# Designing a nanobody against an Enterococcus YlbF family regulator

The target, a YlbF family regulator from Enterococcus (possibly a single domain of it): MIYDEAFFEIEDQIDSLVTVIKASETCRNYQIAKQTMHQDPVAQELMRTFSEKKLDFERIEAYGAYAPDFKEKKRAMRTAKRQLDLNEQVSEYRWSETQLQRLLDELTVAISTCFSPTVKVDAGSPFFQSKSSCGGNCHARG

The starting nanobody, numbered sequentially along the chain: EVQLVESGGGVVQPGGSLRLSCVASRILSDIDSMAWYRQTPGNQRDWLATIDSDLDTDYADSVKGRFTVSRDNAKNTVYLQMNSLRPEDTALYYCRDLDWGYWGQGTLVTVSS

Modelled complex:
């Protein structure tokens, strides 16, 4: 990579883009939901309970059918995991994470469509791939 | 890492039935728990049903007896069979991968005469 004047101007534009993204409703919703989940005593207790039940199961997992409480501990772990995943703050965090990931993936695809279709960009999601070439002009969307 | 695509929404009369589908982009048998939610304007998403890899199901009281969740791992698809539909079932319906927290984009169900 060449660190010339154009490269440093690209870094400045990246900083500007990041500022705009951070100011977006999608990004703000994600940050609020993340902070709310981490500060919520109910969500934190559910995380602790799941960790406890997971450890209880892992201690006996190697014995399988020979462990007298194998099914009971597996069910307890699965129940705790379900309660954690269905918690409103955890659910809202995952929802907002999905929306932010979709935004970032769309931006990555939009950038890549301004270049040759042979330039591949991993958007961080397996569902997003480089699109066909720009038709002589770069478009913000393909 | 999972894309979820819901389909099967539409307009139906009260008392009618619909079956929603949720197609996963990765092998569904690798996903332990899937859930269905719905959202009405101005409200949070409401949990409706969960199905795990052992085919154990659970339902919200508001839909128990009317809705049935199922999965077909060979087709990478989770279904929601909705019977005895009411106007209050009008909503945007989402499927969710509980393991990774991914959500689909939703399918609209409208129950009106």
């Amino acid at each position: 990579m060449i660190y010339d004047e154009a490269f440093f101007e690209i870094e400045d534009q990246i900083d500007s883009l990041v500022t705009v993204i951070k100011a977006s409703e999608t990004c703000r919703n994600y940050q609020i939901a993340k902070q709310t989940m981490h500060q919520d005593p109910v969500a934190q207790e559910l995380m602790r309970t799941f960790s406890e039940k997971k450890l209880d199961f892992e201690r006996i997992e190697a014995y399988g059918a020979y462990a007298p409480d194998f099914k009971e501990k597996k069910r307890a772990m699965r129940t705790a995991k379900r309660q954690l995943d269905l918690n409103e703050q955890v659910s809202e965090y995952r929802w907002s994470e999905t929306q932010l990931q979709r935004l970032l993936d769309e931006l990555t695809v939009a950038i890549s469509t301004c270049f040759s279709p042979t330039v591949k960009v991993d958007a961080g999601s397996p569902f997003f791939q480089s699109k066909s070439s720009c038709g002589g002009n770069c478009h913000a969307r393909g | 890492e999972v894309q979820l695509v819901e389909s099967g929404g539409g307009v139906v009369q009260p008392g009618g039935s619909l079956r929603l589908s949720c197609v996963a982009s990765r092998i569904l048998s690798d996903i332990d728990s899937m859930a269905w939610y719905r959202q009405t304007p101005g409200n949070q998403r409401d949990w409706l049903a969960t199905i795990d890899s052992d085919l154990d199901t659970d339902y919200a009281d508001s839909v128990k007896g009317r809705f049935t969740v199922s999965r077909d791992n060979a087709k990478n698809t989770v279904y929601l069979q909705m019977n005895s539909l009411r106007p209050e079932d009008t909503a945007l319906y989402y499927c969710r991968d509980l393991d990774w927290g991914y959500w689909g984009q939703g399918t609209l169900v409208t129950v009106s005469s």

All structures and binding effects described here came from computation, not experiment.

Round 1. Asp99→Tyr, in the binder's CDR3, lowered computed binding. The aspartate had only grazed the target's Lys81. The tyrosine hydrogen-bonded to that lysine, but through its backbone, which requires no aromatic ring. Meanwhile the salt bridge from binder Asp32 to target Arg78 disappeared, which may have contributed to the drop. The starting design remained the running best.

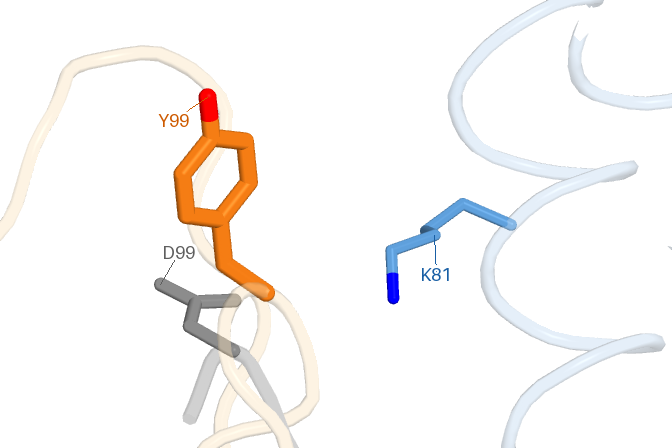
Asp99→Tyr beside target Lys81, with the old side chain in gray, the new one in orange and target residues in blue. Dashes in these pictures mark polar contacts in a single prediction; only those that persist from model to model count as bonds in the text.

Round 2. With Gly101→Trp, also in CDR3, computed binding fell sharply. The glycine had lain lightly against target Arg94 and Thr98, whereas the tryptophan variant could not be placed on the target with any confidence. An indole was probably too bulky for a spot so close to the helix, though there was no reliable structure to confirm it. Gly101 stayed.

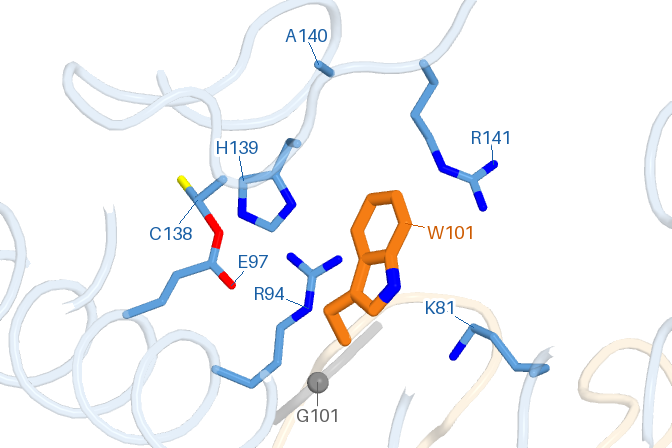
Gly101→Trp, with target residues including Lys81, Arg94 and Glu97.

Round 3. Leu55→Glu, in CDR2, raised computed binding and gave a new running best. Neither side chain touched the target consistently, so direct contacts did not explain the gain. This loop faced the target's Arg78 and Arg82, and an extra negative charge may have helped from a distance.

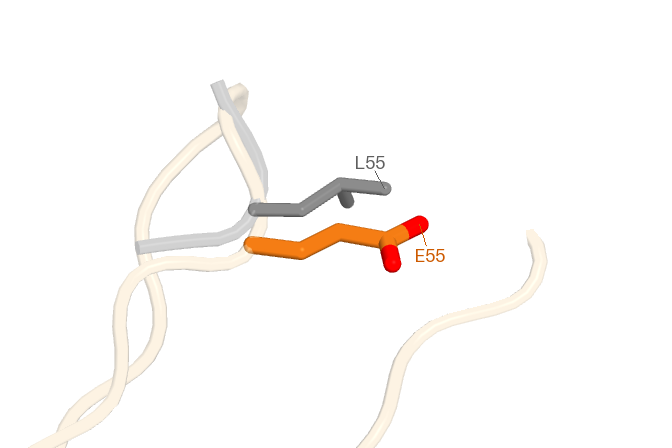
Leu55→Glu, with no target residue near enough to be drawn.

Round 4. Computed binding went down steeply with Asp32→Tyr/Ser33→Asn in CDR1. Asp32 had no stable contact in this model of the running best, its salt bridge being one that came and went, and the tyrosine merely brushed target Arg78. The asparagine lost the serine's faint contact with target Arg82. Such small differences hardly accounted for so large a fall, and neither change could be blamed alone. Both were discarded.

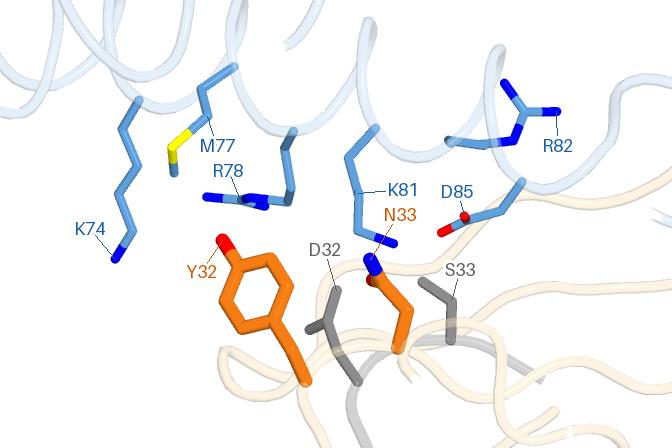
Asp32→Tyr/Ser33→Asn, with target residues including Arg78, Lys81 and Arg82.

Round 5. Trp100→Asn/Gly101→Asn, in CDR3, sent computed binding up. Trp100 had made no lasting contact, and its replacement just reached target Arg94. Gly101 had offered a backbone hydrogen bond to target Thr98; Asn101 also bonded to Thr98, and in addition packed against Arg94 and hydrogen-bonded to its backbone. Elsewhere, binder Gln44 settled against target Glu92, while binder Arg96 stopped packing on target Ser91. A compact amide, able to donate and accept hydrogen bonds, seemed to fit where tryptophan had not, although shedding the unengaged ring at 100 may also have helped. Both changes entered the running best.

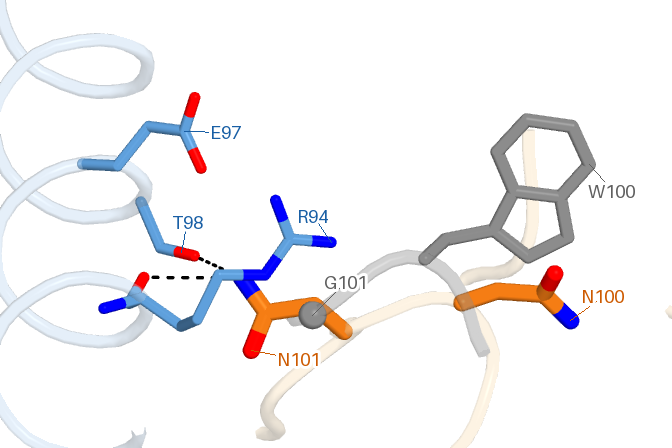
Trp100→Asn/Gly101→Asn beside target Arg94, Glu97 and Thr98.

Round 6. Leu98→Phe, in CDR3, brought a large drop in computed binding. The leucine had packed against target Asp85 and Leu86. Phenylalanine did the same and added a backbone hydrogen bond to target Lys81, while binder Asn101 gained one to target Thr98. The contacts alone therefore gave no reason for the loss. Perhaps a flat, rigid ring fitted this spot less well than a branched aliphatic chain. Leucine was retained.

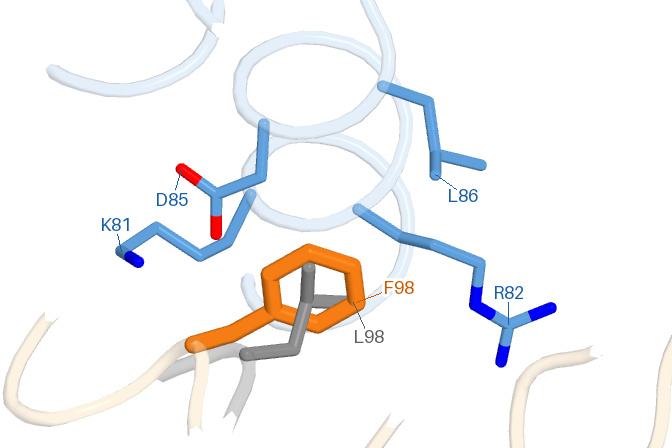
Leu98→Phe among target Lys81, Arg82, Asp85 and Leu86.

Round 7. Thr57→Pro/Tyr102→Ile left computed binding essentially unchanged. Neither binder position, the first in CDR2 and the second in CDR3, engaged the target steadily before or after, which probably explained why such different side chains were tolerated. The pair was not carried forward.

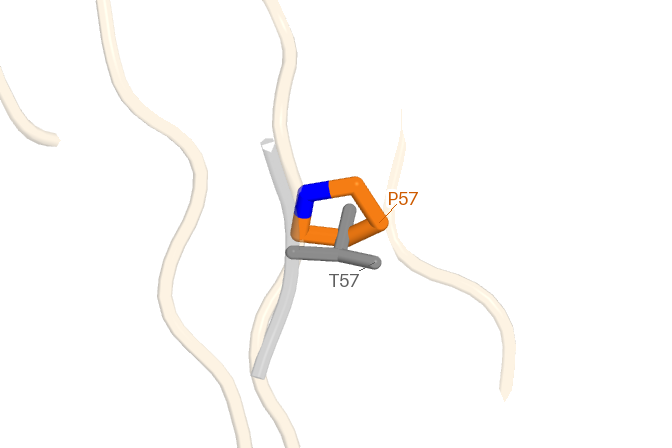
Thr57→Pro, with no target residue close enough to appear.

Round 8. After Asp32→Trp/Asn100→Asp, computed binding stayed about level. Here Asp32 had both packed against target Arg78 and formed a salt bridge with it, and the tryptophan preserved only the packing. Asp100 lost the asparagine's slight touch on target Arg94. An indole lying against an arginine can be favorable and may have made up for the missing charge pair. The running best stood.

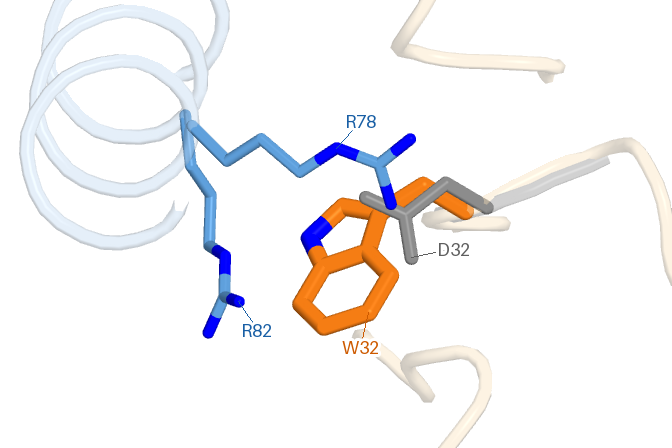
Asp32→Trp beside target Arg78 and Arg82.

Round 9. Arg96→Glu/Leu98→Trp, in CDR3, drove computed binding far down. Arg96 had hydrogen-bonded to target Ser91 and the backbone of Asp85, while lying near the like-charged target Arg94; the glutamate held no contact. Trp98 left target Leu86, packing instead on Lys81 and Arg82 and hydrogen-bonding to Asp85. The whole nanobody shifted, giving up the salt bridge from its Asp52 to target Arg82 and the hydrogen bond from its Asn101 to target Thr98. New contacts, including a salt bridge from binder Asp54 to target Lys74, evidently did not compensate. Given round 6, the large ring was a plausible cause, but the glutamate could have shared the blame. Neither was kept.

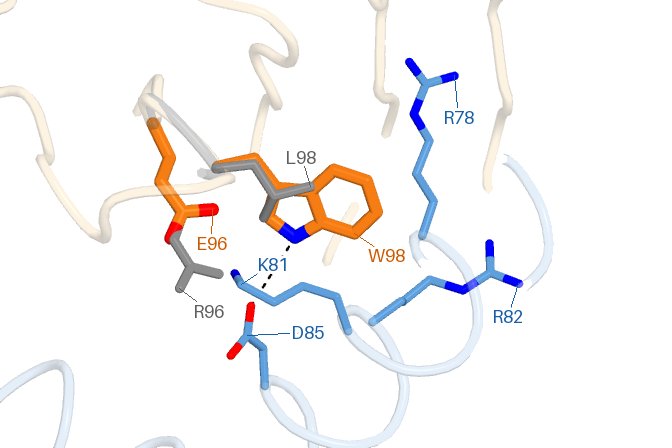
Arg96→Glu/Leu98→Trp near target Arg78, Lys81, Arg82 and Asp85, with the old binder laid onto the new pose.

Round 10. Ser33→Ala/Ser53→Tyr made no real difference to computed binding. Alanine grazed target Arg82 just as the CDR1 serine had. In CDR2, Ser53 had been only lightly in touch with target Arg78 in this comparison, and the tyrosine found no regular partner. Neither serine hydroxyl appeared essential, and the running best was left as it was.

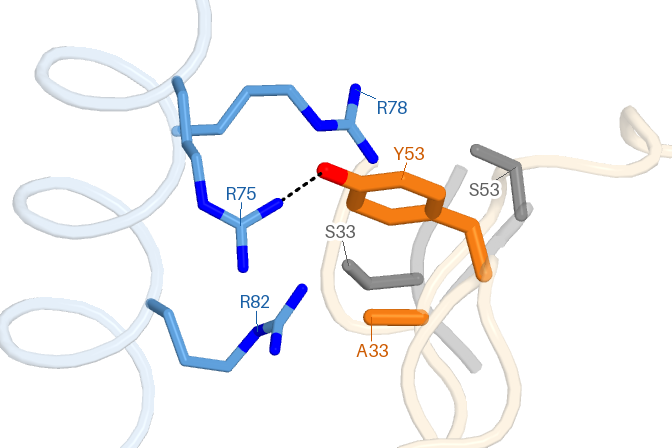
Ser33→Ala/Ser53→Tyr near target Arg75, Arg78 and Arg82.

Round 11. Computed binding also held steady with Asp54→Ser/Asn100→Asp. The serine gave up the CDR2 aspartate's salt bridge to target Arg78, binder Asp32 lost its bridge to the same arginine, and Asp100 again fell out of reach of target Arg94. Exposed salt bridges compete with water and may have been worth little here, or the unchanged net charge may have cushioned their loss. The changes were set aside.

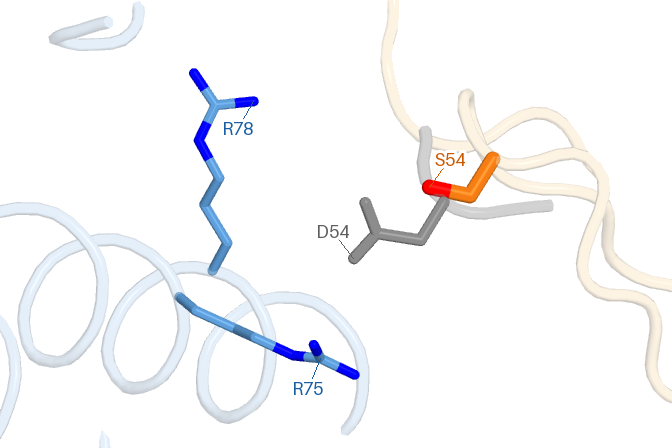
Asp54→Ser near target Arg75 and Arg78.

Round 12. Leu98→Lys cut computed binding severely. The lysine still packed on target Asp85, formed a salt bridge with it and made a backbone hydrogen bond to target Lys81, but it no longer reached Leu86. Binder Arg96 also lost its hydrogen bonds to target Asp85 and Ser91, although binder Asp52 gained packing on target Arg78. A new charge pair was apparently a poor trade for a nonpolar fit. Together with the aromatic variants, this suggested that the site required both leucine's shape and its hydrophobicity, and Leu98 stayed.

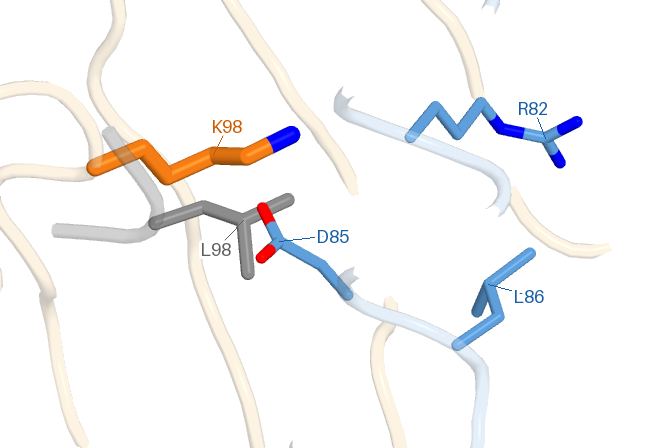
Leu98→Lys beside target Arg82, Asp85 and Leu86.

Round 13. With Arg96→Gln/Asp99→Gly, in CDR3, computed binding went up. The glutamine made no persistent contact, so the arginine's hydrogen bonds to target Asp85 and Ser91 were lost, but so was its positive charge next to target Arg94. Glycine likewise removed a negative charge from beside target Asp85. It kept the backbone hydrogen bond that Asp99 had by now been making to target Lys81 and added one to Arg94, as did binder Leu98. Relief of repulsion and a more pliable loop probably let the backbone settle against the helix, though the two changes were not separated. The pair became part of the running best.

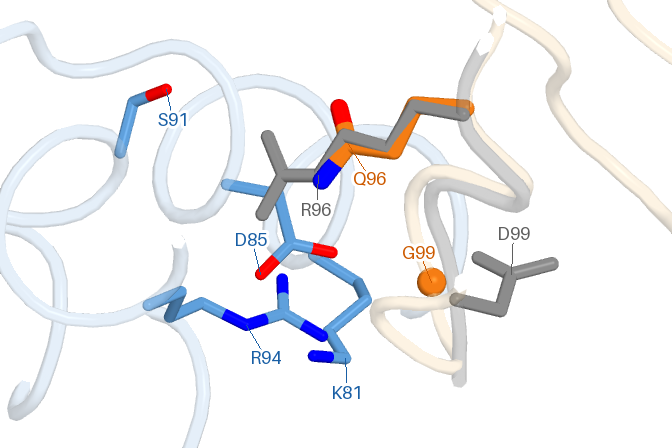
Arg96→Gln/Asp99→Gly with target Lys81, Asp85, Ser91 and Arg94.

Round 14. Ser33→Gly/Glu55→Gly produced a steep fall in computed binding. Locally little changed: position 33 still grazed target Arg82, and position 55 still had no steady partner. Yet the nanobody moved, and its Asp52, Ser53 and Leu98 lost their respective holds on target Arg82, Arg78 and Asp85. The glycines may have loosened CDR1 and CDR2, and the charge introduced in round 3 was gone as well. Both changes were dropped.

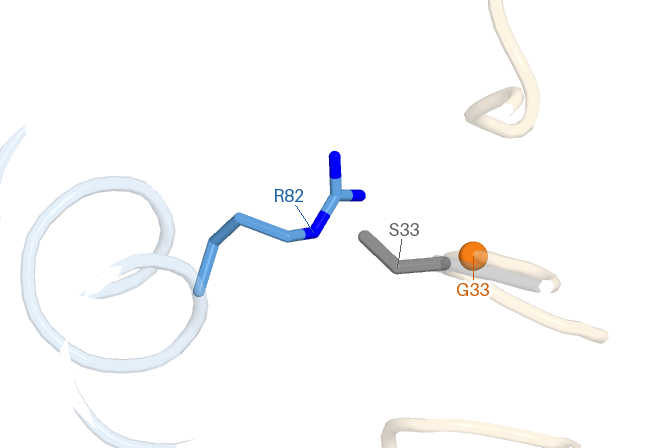
Ser33→Gly beside target Arg82.

Round 15. Asp32→Leu/Ser33→Ala took computed binding down by a wide margin. Leu32 exchanged the salt bridge with target Arg78 for packing on target Phe57, and Ala33 moved from the edge of target Arg82 onto Arg78. The nanobody repositioned, and although its framework found new contacts, Tyr37 lost its hydrogen bond to target Ser91, while Gln44 and Arg45 let go of target Glu92. Since Ala33 had been tolerated in round 10, suspicion fell on the leucine, which may have drawn the loop toward a different hydrophobic patch. The running best did not change.

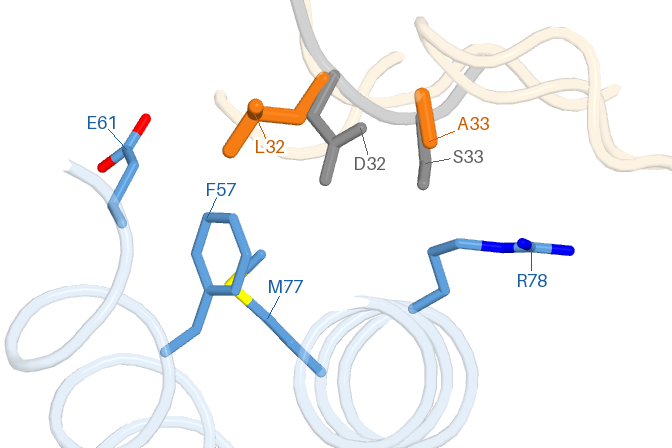
Asp32→Leu/Ser33→Ala with target Phe57, Glu61, Met77 and Arg78, the old binder being laid onto the new pose.

The best design overall emerged from round 13. It carried Leu55→Glu/Arg96→Gln/Asp99→Gly/Trp100→Asn/Gly101→Asn, with a confidently predicted interface and computed binding far above that of the start.

Its sequence: EVQLVESGGGVVQPGGSLRLSCVASRILSDIDSMAWYRQTPGNQRDWLATIDSDEDTDYADSVKGRFTVSRDNAKNTVYLQMNSLRPEDTALYYCQDLGNNYWGQGTLVTVSS

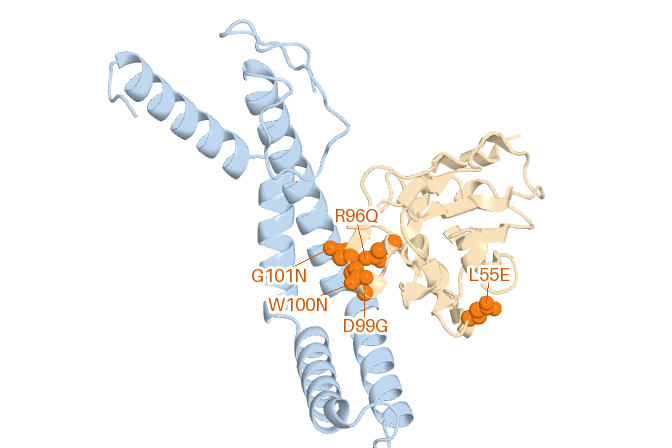
The whole final complex, with the target in pale blue, the binder in pale orange and the side chains that differ from the start as orange spheres.

On this helical surface, the predictions favored a close-fitting, largely uncharged stretch of CDR3. That meant leucine at binder position 98 against target Asp85 and Leu86, glycine at 99 with its backbone bonded to target Lys81 and Arg94, and a compact amide at 101 against target Arg94 and Thr98. Neutral, polar residues at 96 and 100 came with those gains. Opposite target Arg78 and Arg82, the predictions favored acidic CDR1 and CDR2 loops, with Asp52 pairing with Arg82 and Glu55 nearby, though the bridges from Asp32 and Asp54 to Arg78 looked replaceable.

The framework, which was never varied, carried the rest of the modelled interface. Binder Trp47 packed on target Leu86, and binder Arg45, Tyr94 and Trp103 gathered around target Trp95. Binder Tyr37 hydrogen-bonded to target Ser91, Arg45 paired with target Glu92, and the Trp103 backbone bonded to target Arg102. The predictions argued against aromatics or lysine at binder position 98, tyrosine at 99 and tryptophan at 101, and against CDR1 or CDR2 changes that shifted the nanobody off these anchors, whatever new contacts they offered.